The starting design was a three-helix minibinder set against a Cro/Cl family transcriptional regulator from Rhizobium, or possibly one domain of it. Every structure and outcome here was computed, not measured, with effects on binding inferred from models of the complex.

Target sequence: MVKKTPNPIDVHVGSRIRLRRTMLGMSQEKLGDSLGITFQQVQKYEKGANRVGASRLQHIAEILNVPIPFFFEGSPGAMEDDGKQESAADFMNSKECVALAAAFAAIEDKRVRQSILGLVRSLSKEQSVLADVSDLTFASH

Starting design: SYRRRLFYDLVIFVVKIQRFLQRDEDDEPEVIRELYDAMDDMDDLIRNHGDSYRQVRDLVDILRAQV

Here is the predicted structure of the unmutated complex.
Amino acid sequence: MVKKTPNPIDVHVGSRIRLRRTMLGMSQEKLGDSLGITFQQVQKYEKGANRVGASRLQHIAEILNVPIPFFFEGSPGAMEDDGKQESAADFMNSKECVALAAAFAAIEDKRVRQSILGLVRSLSKEQSVLADVSDLTFASH
Amino acid sequence: SYRRRLFYDLVIFVVKIQRFLQRDEDDEPEVIRELYDAMDDMDDLIRNHGDSYRQVRDLVDILRAQV
């Protein structure tokens, strides 16, 4: 019998691996090849279904060219203990924001571009509602 | 937090859409698989957020028509 109860830390580390791999344009197969494992095993790491041991995490960090603490950065207030306020210019220059802008700029299909923008606008509107009230009034707690 | 997770998943989704639209023959199976994975992640994240859910479904339909 297999237990499938992901540890929240493993889920977080996996999501950070996926984000960094995506920003590098690296496929799951390529990461798997570099690690000597299948892409299915990479998928499980990224979803937090398989724990990443310390030596494996060090190897992943080397392949993805980030220090190990990158995988444990979880919230704005937790990053590197400096607690520095992020300016609008700093956010616009973040690697994630740059990657998003570059990807969107490369999309030429107008229907796709409009649909992405519609999604972003809808998410922005719902974030404001979630701060007050939203579908949570209908959900069981 | 939910807001930061949403932003990260959105970044991944848009990158995977771009890769899908510019795919070549050698990458096609993996690029399609990764796009569907990103669609599922977005779908799970916004399932109970009415308008956003519909927007994701519309986008999925547009992209599937190009597979």

Helix 1 of the binder laid mostly hydrophobic side chains against the target's Leu19, Thr22, Leu100, Ala103 and Ile116. Helix 2 offered polar groups to the target's Arg18, Arg21, Gln28 and Lys47, while helix 3 ran along the target from Asp109 to Glu126. Each step mutated the parent, meaning the best design up to that point.

The first step made Ser52→Pro and Ile62→Leu, both in helix 3, and predicted affinity was essentially unchanged. Proline gave up serine's hydrogen bonds to the target's Ser122 and Glu126 but rested against those residues and Leu123. Leu62 kept contact with the target's Arg111 and added Val112. New packing may have offset the lost bonds. The parent was retained.

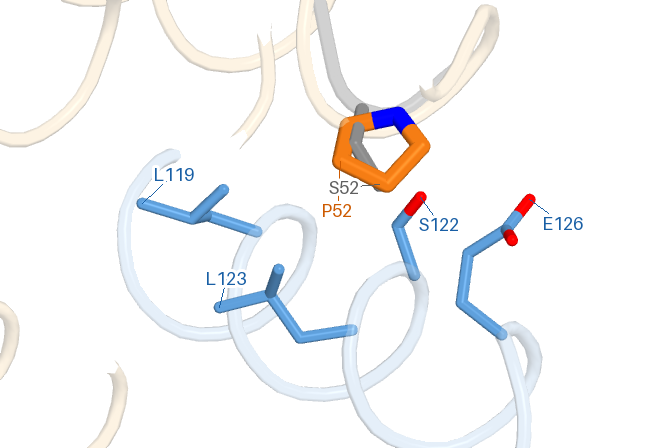
Ser52→Pro beside the target's Ser122, Leu123 and Glu126, with the old side chain gray, the new one orange and target residues blue. Only one of the repeated predictions is pictured each time, with dashes for its possible hydrogen bonds; only those that persist from model to model count as bonds in the text.

Val11→Met in helix 1, with Arg33→Glu in helix 2, scored far below the parent and could not be placed reliably. Val11 had only grazed the target's Leu19, Glu96 and Leu100, while Arg33 had hydrogen-bonded to its Gln28 and lain against Phe39. Methionine may have been too long, or glutamate repelled by the target's nearby Glu29.

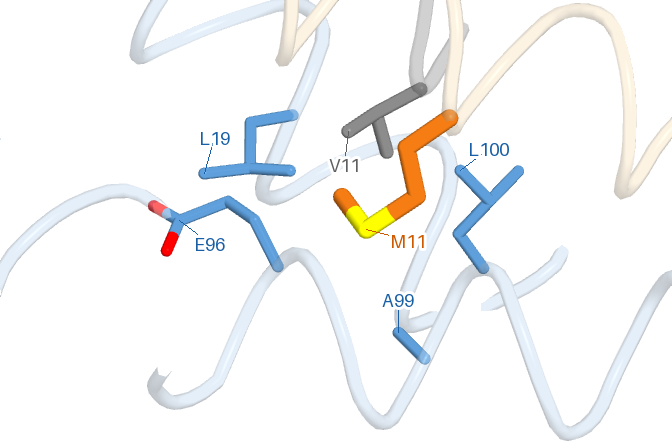
Val11→Met among the target's Leu19, Glu96 and Leu100.

With Tyr2→Met and Lys16→Arg in helix 1, predicted affinity was lower. Methionine did not maintain the tyrosine's contact with the target's Gln127. Arg16 gained a hydrogen bond to the target's Thr22 but, like lysine, held a positive charge near its Arg21. Losing the ring's packing was a plausible cost, though it was not tested alone.

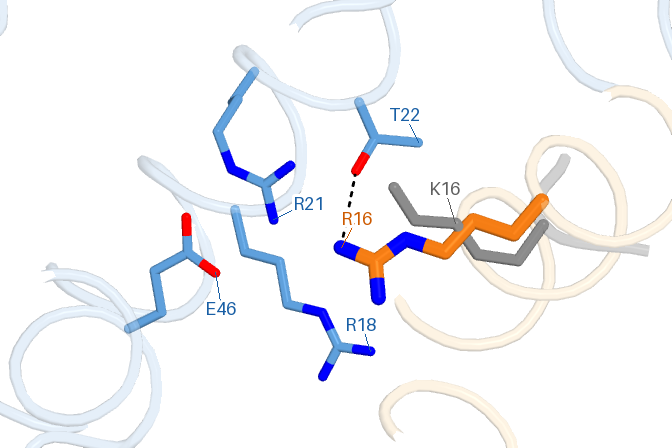
Lys16→Arg near the target's Arg18, Arg21 and Thr22.

Arg33→Asn and Met42→Arg in helix 2 were predicted to weaken binding greatly. The shorter asparagine lost arginine's hold on the target's Gln28 and Phe39. Met42 had brushed the target's Leu119 and Leu123, poor partners for a charge, and Arg42 found no lasting contact. The binder's Asp41 also lost its salt bridge to the target's Lys47.

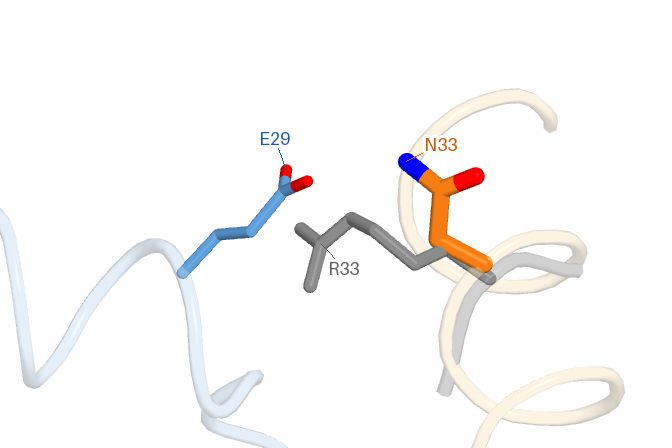
Arg33→Asn near the target's Glu29, with the parent overlaid on the variant's pose.

Asp44→Glu and Ile46→Val in helix 2 raised predicted affinity, and this variant became the parent. The mutated residues' contacts did not explain the gain: neither acid at 44 engaged the target steadily, and position 46 only skimmed its Leu123 before and after. Elsewhere, the binder's Leu59 gained packing on the target's Ile116, which hinted at a small adjustment in fit.

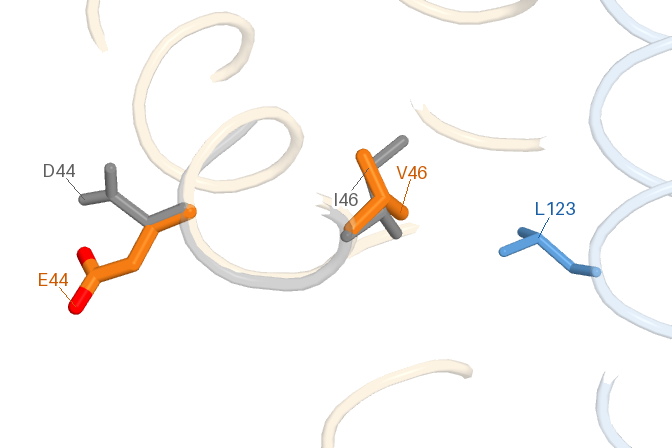
Ile46→Val and Asp44→Glu, shown with the target's Leu123.

Lys16→Phe in helix 1 and Ile62→Val in helix 3 together scored about level with the parent, which stayed. Phenylalanine preserved contact with the target's Thr22 and removed the positive charge beside its Arg21. The smaller Val62 left the target's Arg111 and just reached Val112. Either these effects cancelled or neither mattered much.

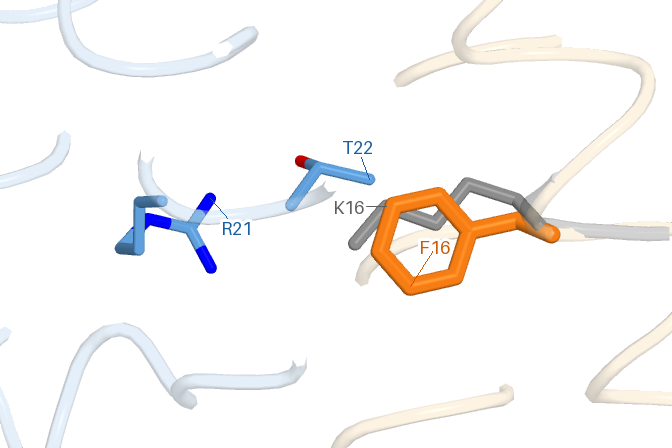
Lys16→Phe next to the target's Arg21 and Thr22.

Predicted affinity decreased sharply with Arg3→Tyr in helix 1 and Glu30→Leu in helix 2. Tyrosine made fuller contact with the target's Gln127 than arginine had. Leucine still touched the target's Ser27 but could not reproduce glutamate's hydrogen bonds to that residue and the Gln28 backbone. Those bonds may have been worth more than relief from the like charge of the target's Glu29.

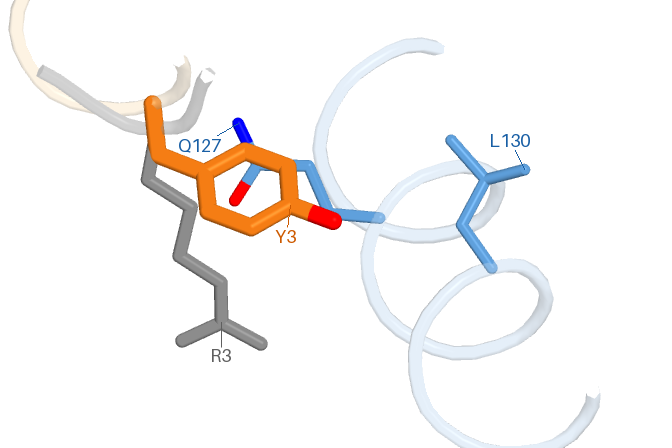
Arg3→Tyr beside the target's Gln127 and Leu130.

Ile12→Val and Lys16→Ala shortened two side chains in helix 1 and left predicted affinity about the same, so the parent stood. Valine met the same target residues as isoleucine: Arg18, Leu19 and Thr22. Alanine made no consistent contact. Together with the phenylalanine result, this suggested that the binder's Lys16 contributed little overall.

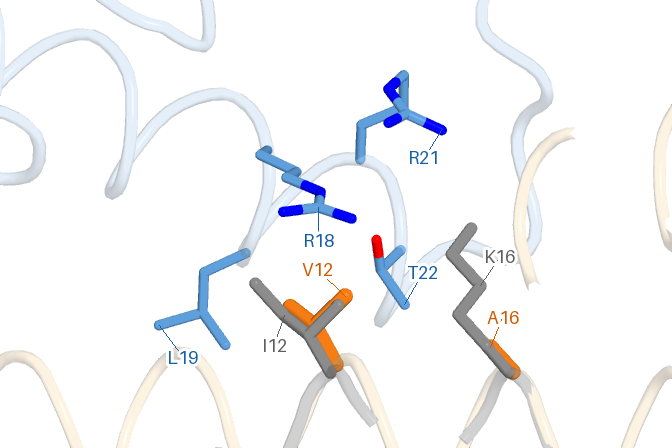
Ile12→Val and Lys16→Ala facing the target's Arg18, Leu19, Arg21 and Thr22.

Val14→Tyr in helix 1, paired with Asp51→Tyr in helix 3, was computed to be highly unfavorable, with no dependable binding pose. Val14 had nestled among the target's Leu100, Ala103, Phe104 and Ile116, a hydrophobic pocket that probably lacked room for tyrosine. Asp51 had made a backbone hydrogen bond to the target's Glu126, and its replacement could also have contributed.

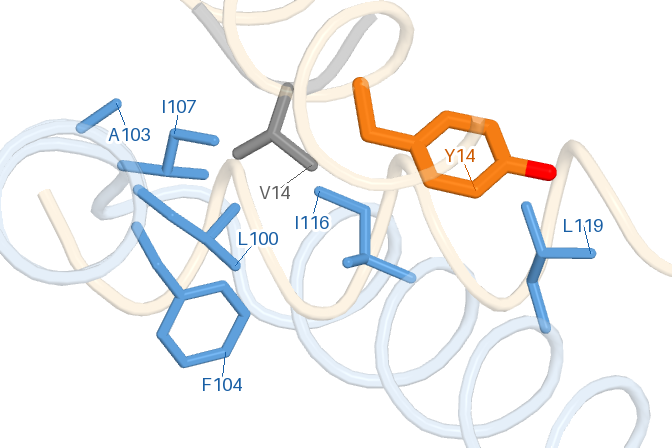
Val14→Tyr overlaid on the parent's pose, among the target's Leu100, Ala103, Phe104 and Ile116.

For Phe13→His in helix 1 and Gln55→His in helix 3, predicted affinity was much lower, and the binder's position became uncertain. Both original residues had leaned on the target's Leu119, with Gln55 also covering Gly118. Histidine is more polar than phenylalanine and less flexible than glutamine, so either mutation might have spoiled the fit around that leucine.

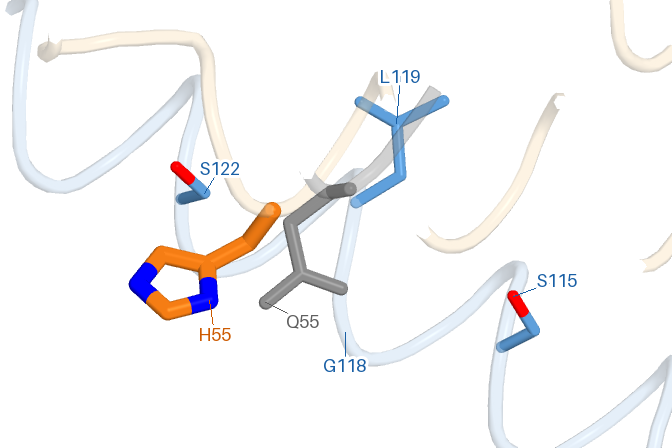
Gln55→His overlaid on the parent's pose, near the target's Gly118 and Leu119.

The variant carrying Leu6→Ala in helix 1 and Asp51→Arg in helix 3 scored below the parent. Alanine no longer reached the target's Leu123, removing a hydrophobic contact. Arginine might have been expected to pair with the target's Glu126, but it scarcely met it, and the backbone hydrogen bond made by Asp51 disappeared.

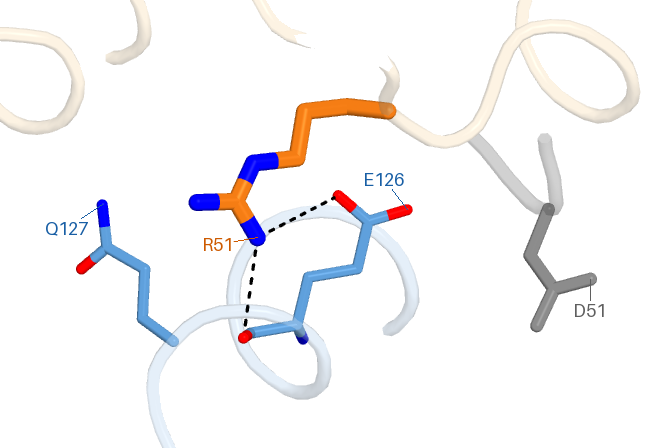
Asp51→Arg near the target's Glu126 and Gln127, with the parent overlaid on the variant's pose.

Gln22→Tyr in helix 1 and Glu34→Lys in helix 2 brought a large decrease in predicted affinity, and modelling gave no trustworthy pose. Gln22 had hydrogen-bonded to the backbone of the target's Ala106, and Glu34 had formed a salt bridge with its Arg21. Lysine would have turned that attraction into repulsion, although the bulky tyrosine may have shared the blame.

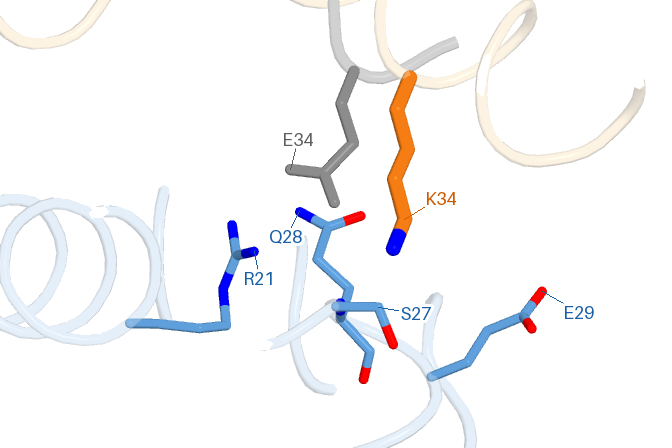
Glu34→Lys overlaid on the parent's pose, beside the target's Arg21 and Gln28.

Asp41→Arg in helix 2 and Val56→Ala in helix 3 were predicted to weaken binding severely. Asp41 had bridged to the target's Arg18 and Lys47, and arginine, sharing their charge, engaged neither. Alanine kept only a trace of valine's contact with the target's Leu119. The binder's Ile12 and Val15 also came away from the target's Thr22, suggesting a wider loosening.

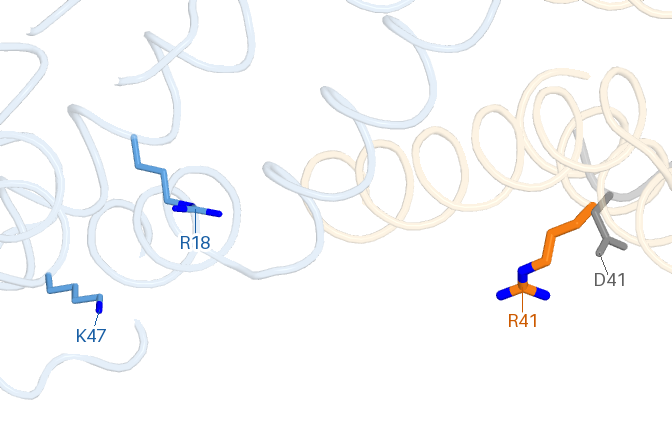
Asp41→Arg opposite the target's Arg18 and Lys47.

With Arg19→Ile in helix 1 and Glu30→Gln in helix 2, the design scored far below the parent, and the binder moved on the target. Ile19 took up the target's Arg18, Leu19 and Thr22, while the binder's Tyr8 and Ile12 lost packing there. Gln30 left the target's Ser27 and Gln28 for its Val11. As in the leucine variant, losing Glu30's hydrogen bonds may have mattered.

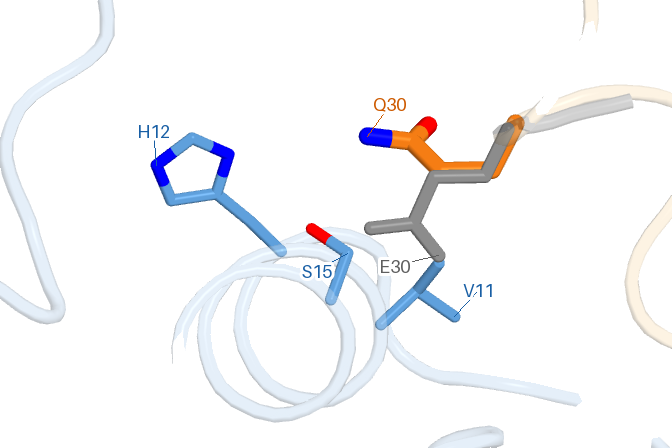
Glu30→Gln near the target's Val11, His12 and Ser15, with the parent overlaid on the variant's pose.

Glu34→Tyr in helix 2, alongside Leu59→Ala in helix 3, was computed to be strongly unfavorable and yielded no reliable placement. Like lysine earlier, tyrosine could not supply a negative partner for the target's Arg21. Alanine was probably also too short to replace leucine against the target's Ser115 and Ile116.

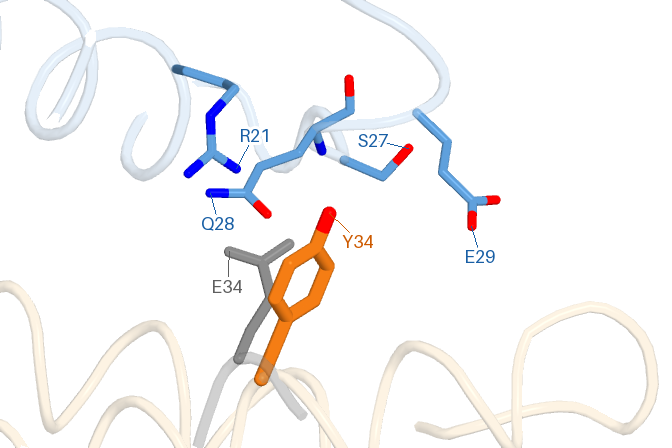
Glu34→Tyr overlaid on the parent's pose, beside the target's Arg21 and Gln28.

Val11→Ile and Val15→Ile in helix 1 increased predicted affinity, and both were carried forward. Ile11 retained contact with the target's Leu19, Glu96 and Leu100. Ile15 kept the target's Thr22 and Ala103 and newly reached Met23. One extra carbon at each site probably filled the interface better. Unlike the methionine tried at 11, isoleucine preserved valine's branched shape, though that earlier variant had also lost Arg33.

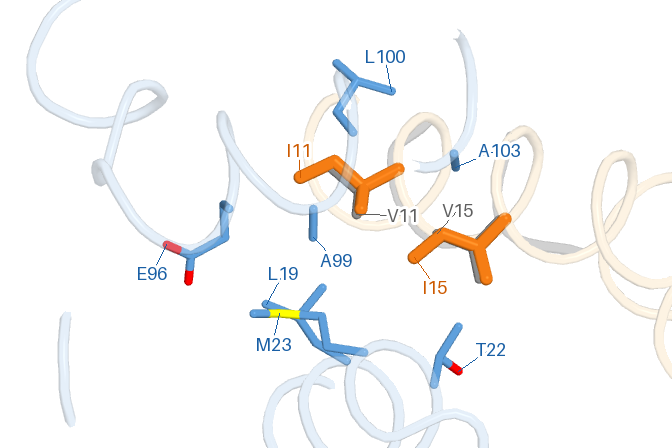
Val15→Ile and Val11→Ile against the target's Leu19, Thr22, Met23, Leu100 and Ala103.

That variant was the best overall. It combined Val11→Ile, Val15→Ile, Asp44→Glu and Ile46→Val, had a confidently modelled interface, and scored far above the starting design.

Final design: SYRRRLFYDLIIFVIKIQRFLQRDEDDEPEVIRELYDAMDDMDELVRNHGDSYRQVRDLVDILRAQV

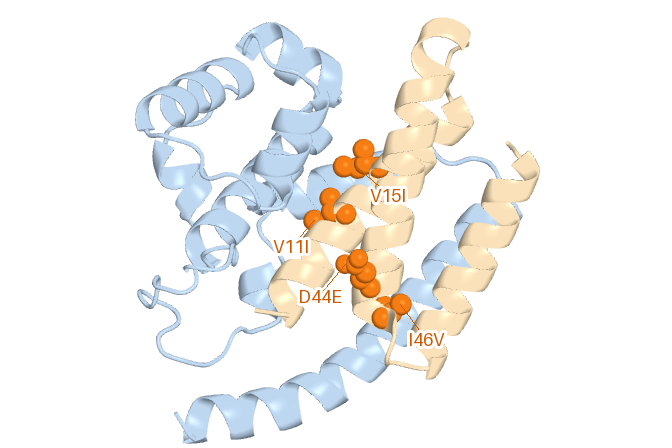
The final complex, with the target pale blue, the binder pale orange and side chains that differ from the start as orange spheres.

Because mutations came in pairs, preferences at single positions remained inferences. The predictions favored a closely fitted hydrophobic face on the binder's helix 1: isoleucine at 11 and 15, a small branched residue at 14 in the target's Leu100 and Phe104 pocket, and leucine at 6 against its Leu123. They also favored keeping the binder's Phe13, Val56 and Leu59 over the target's Ile116 and Leu119.

On helix 2, the models preferred acids at 34 and 41 facing the target's Arg21, Arg18 and Lys47, with arginine at 33 and glutamate at 30 beside its Ser27 to Glu29 stretch. Binder positions 16 and 62 appeared tolerant, and 12 accepted valine. The changes to avoid, on these predictions, were removing or reversing the helix 2 charges, forcing a large ring into position 14, and trimming the hydrophobic side chains at 6, 56 or 59 to alanine.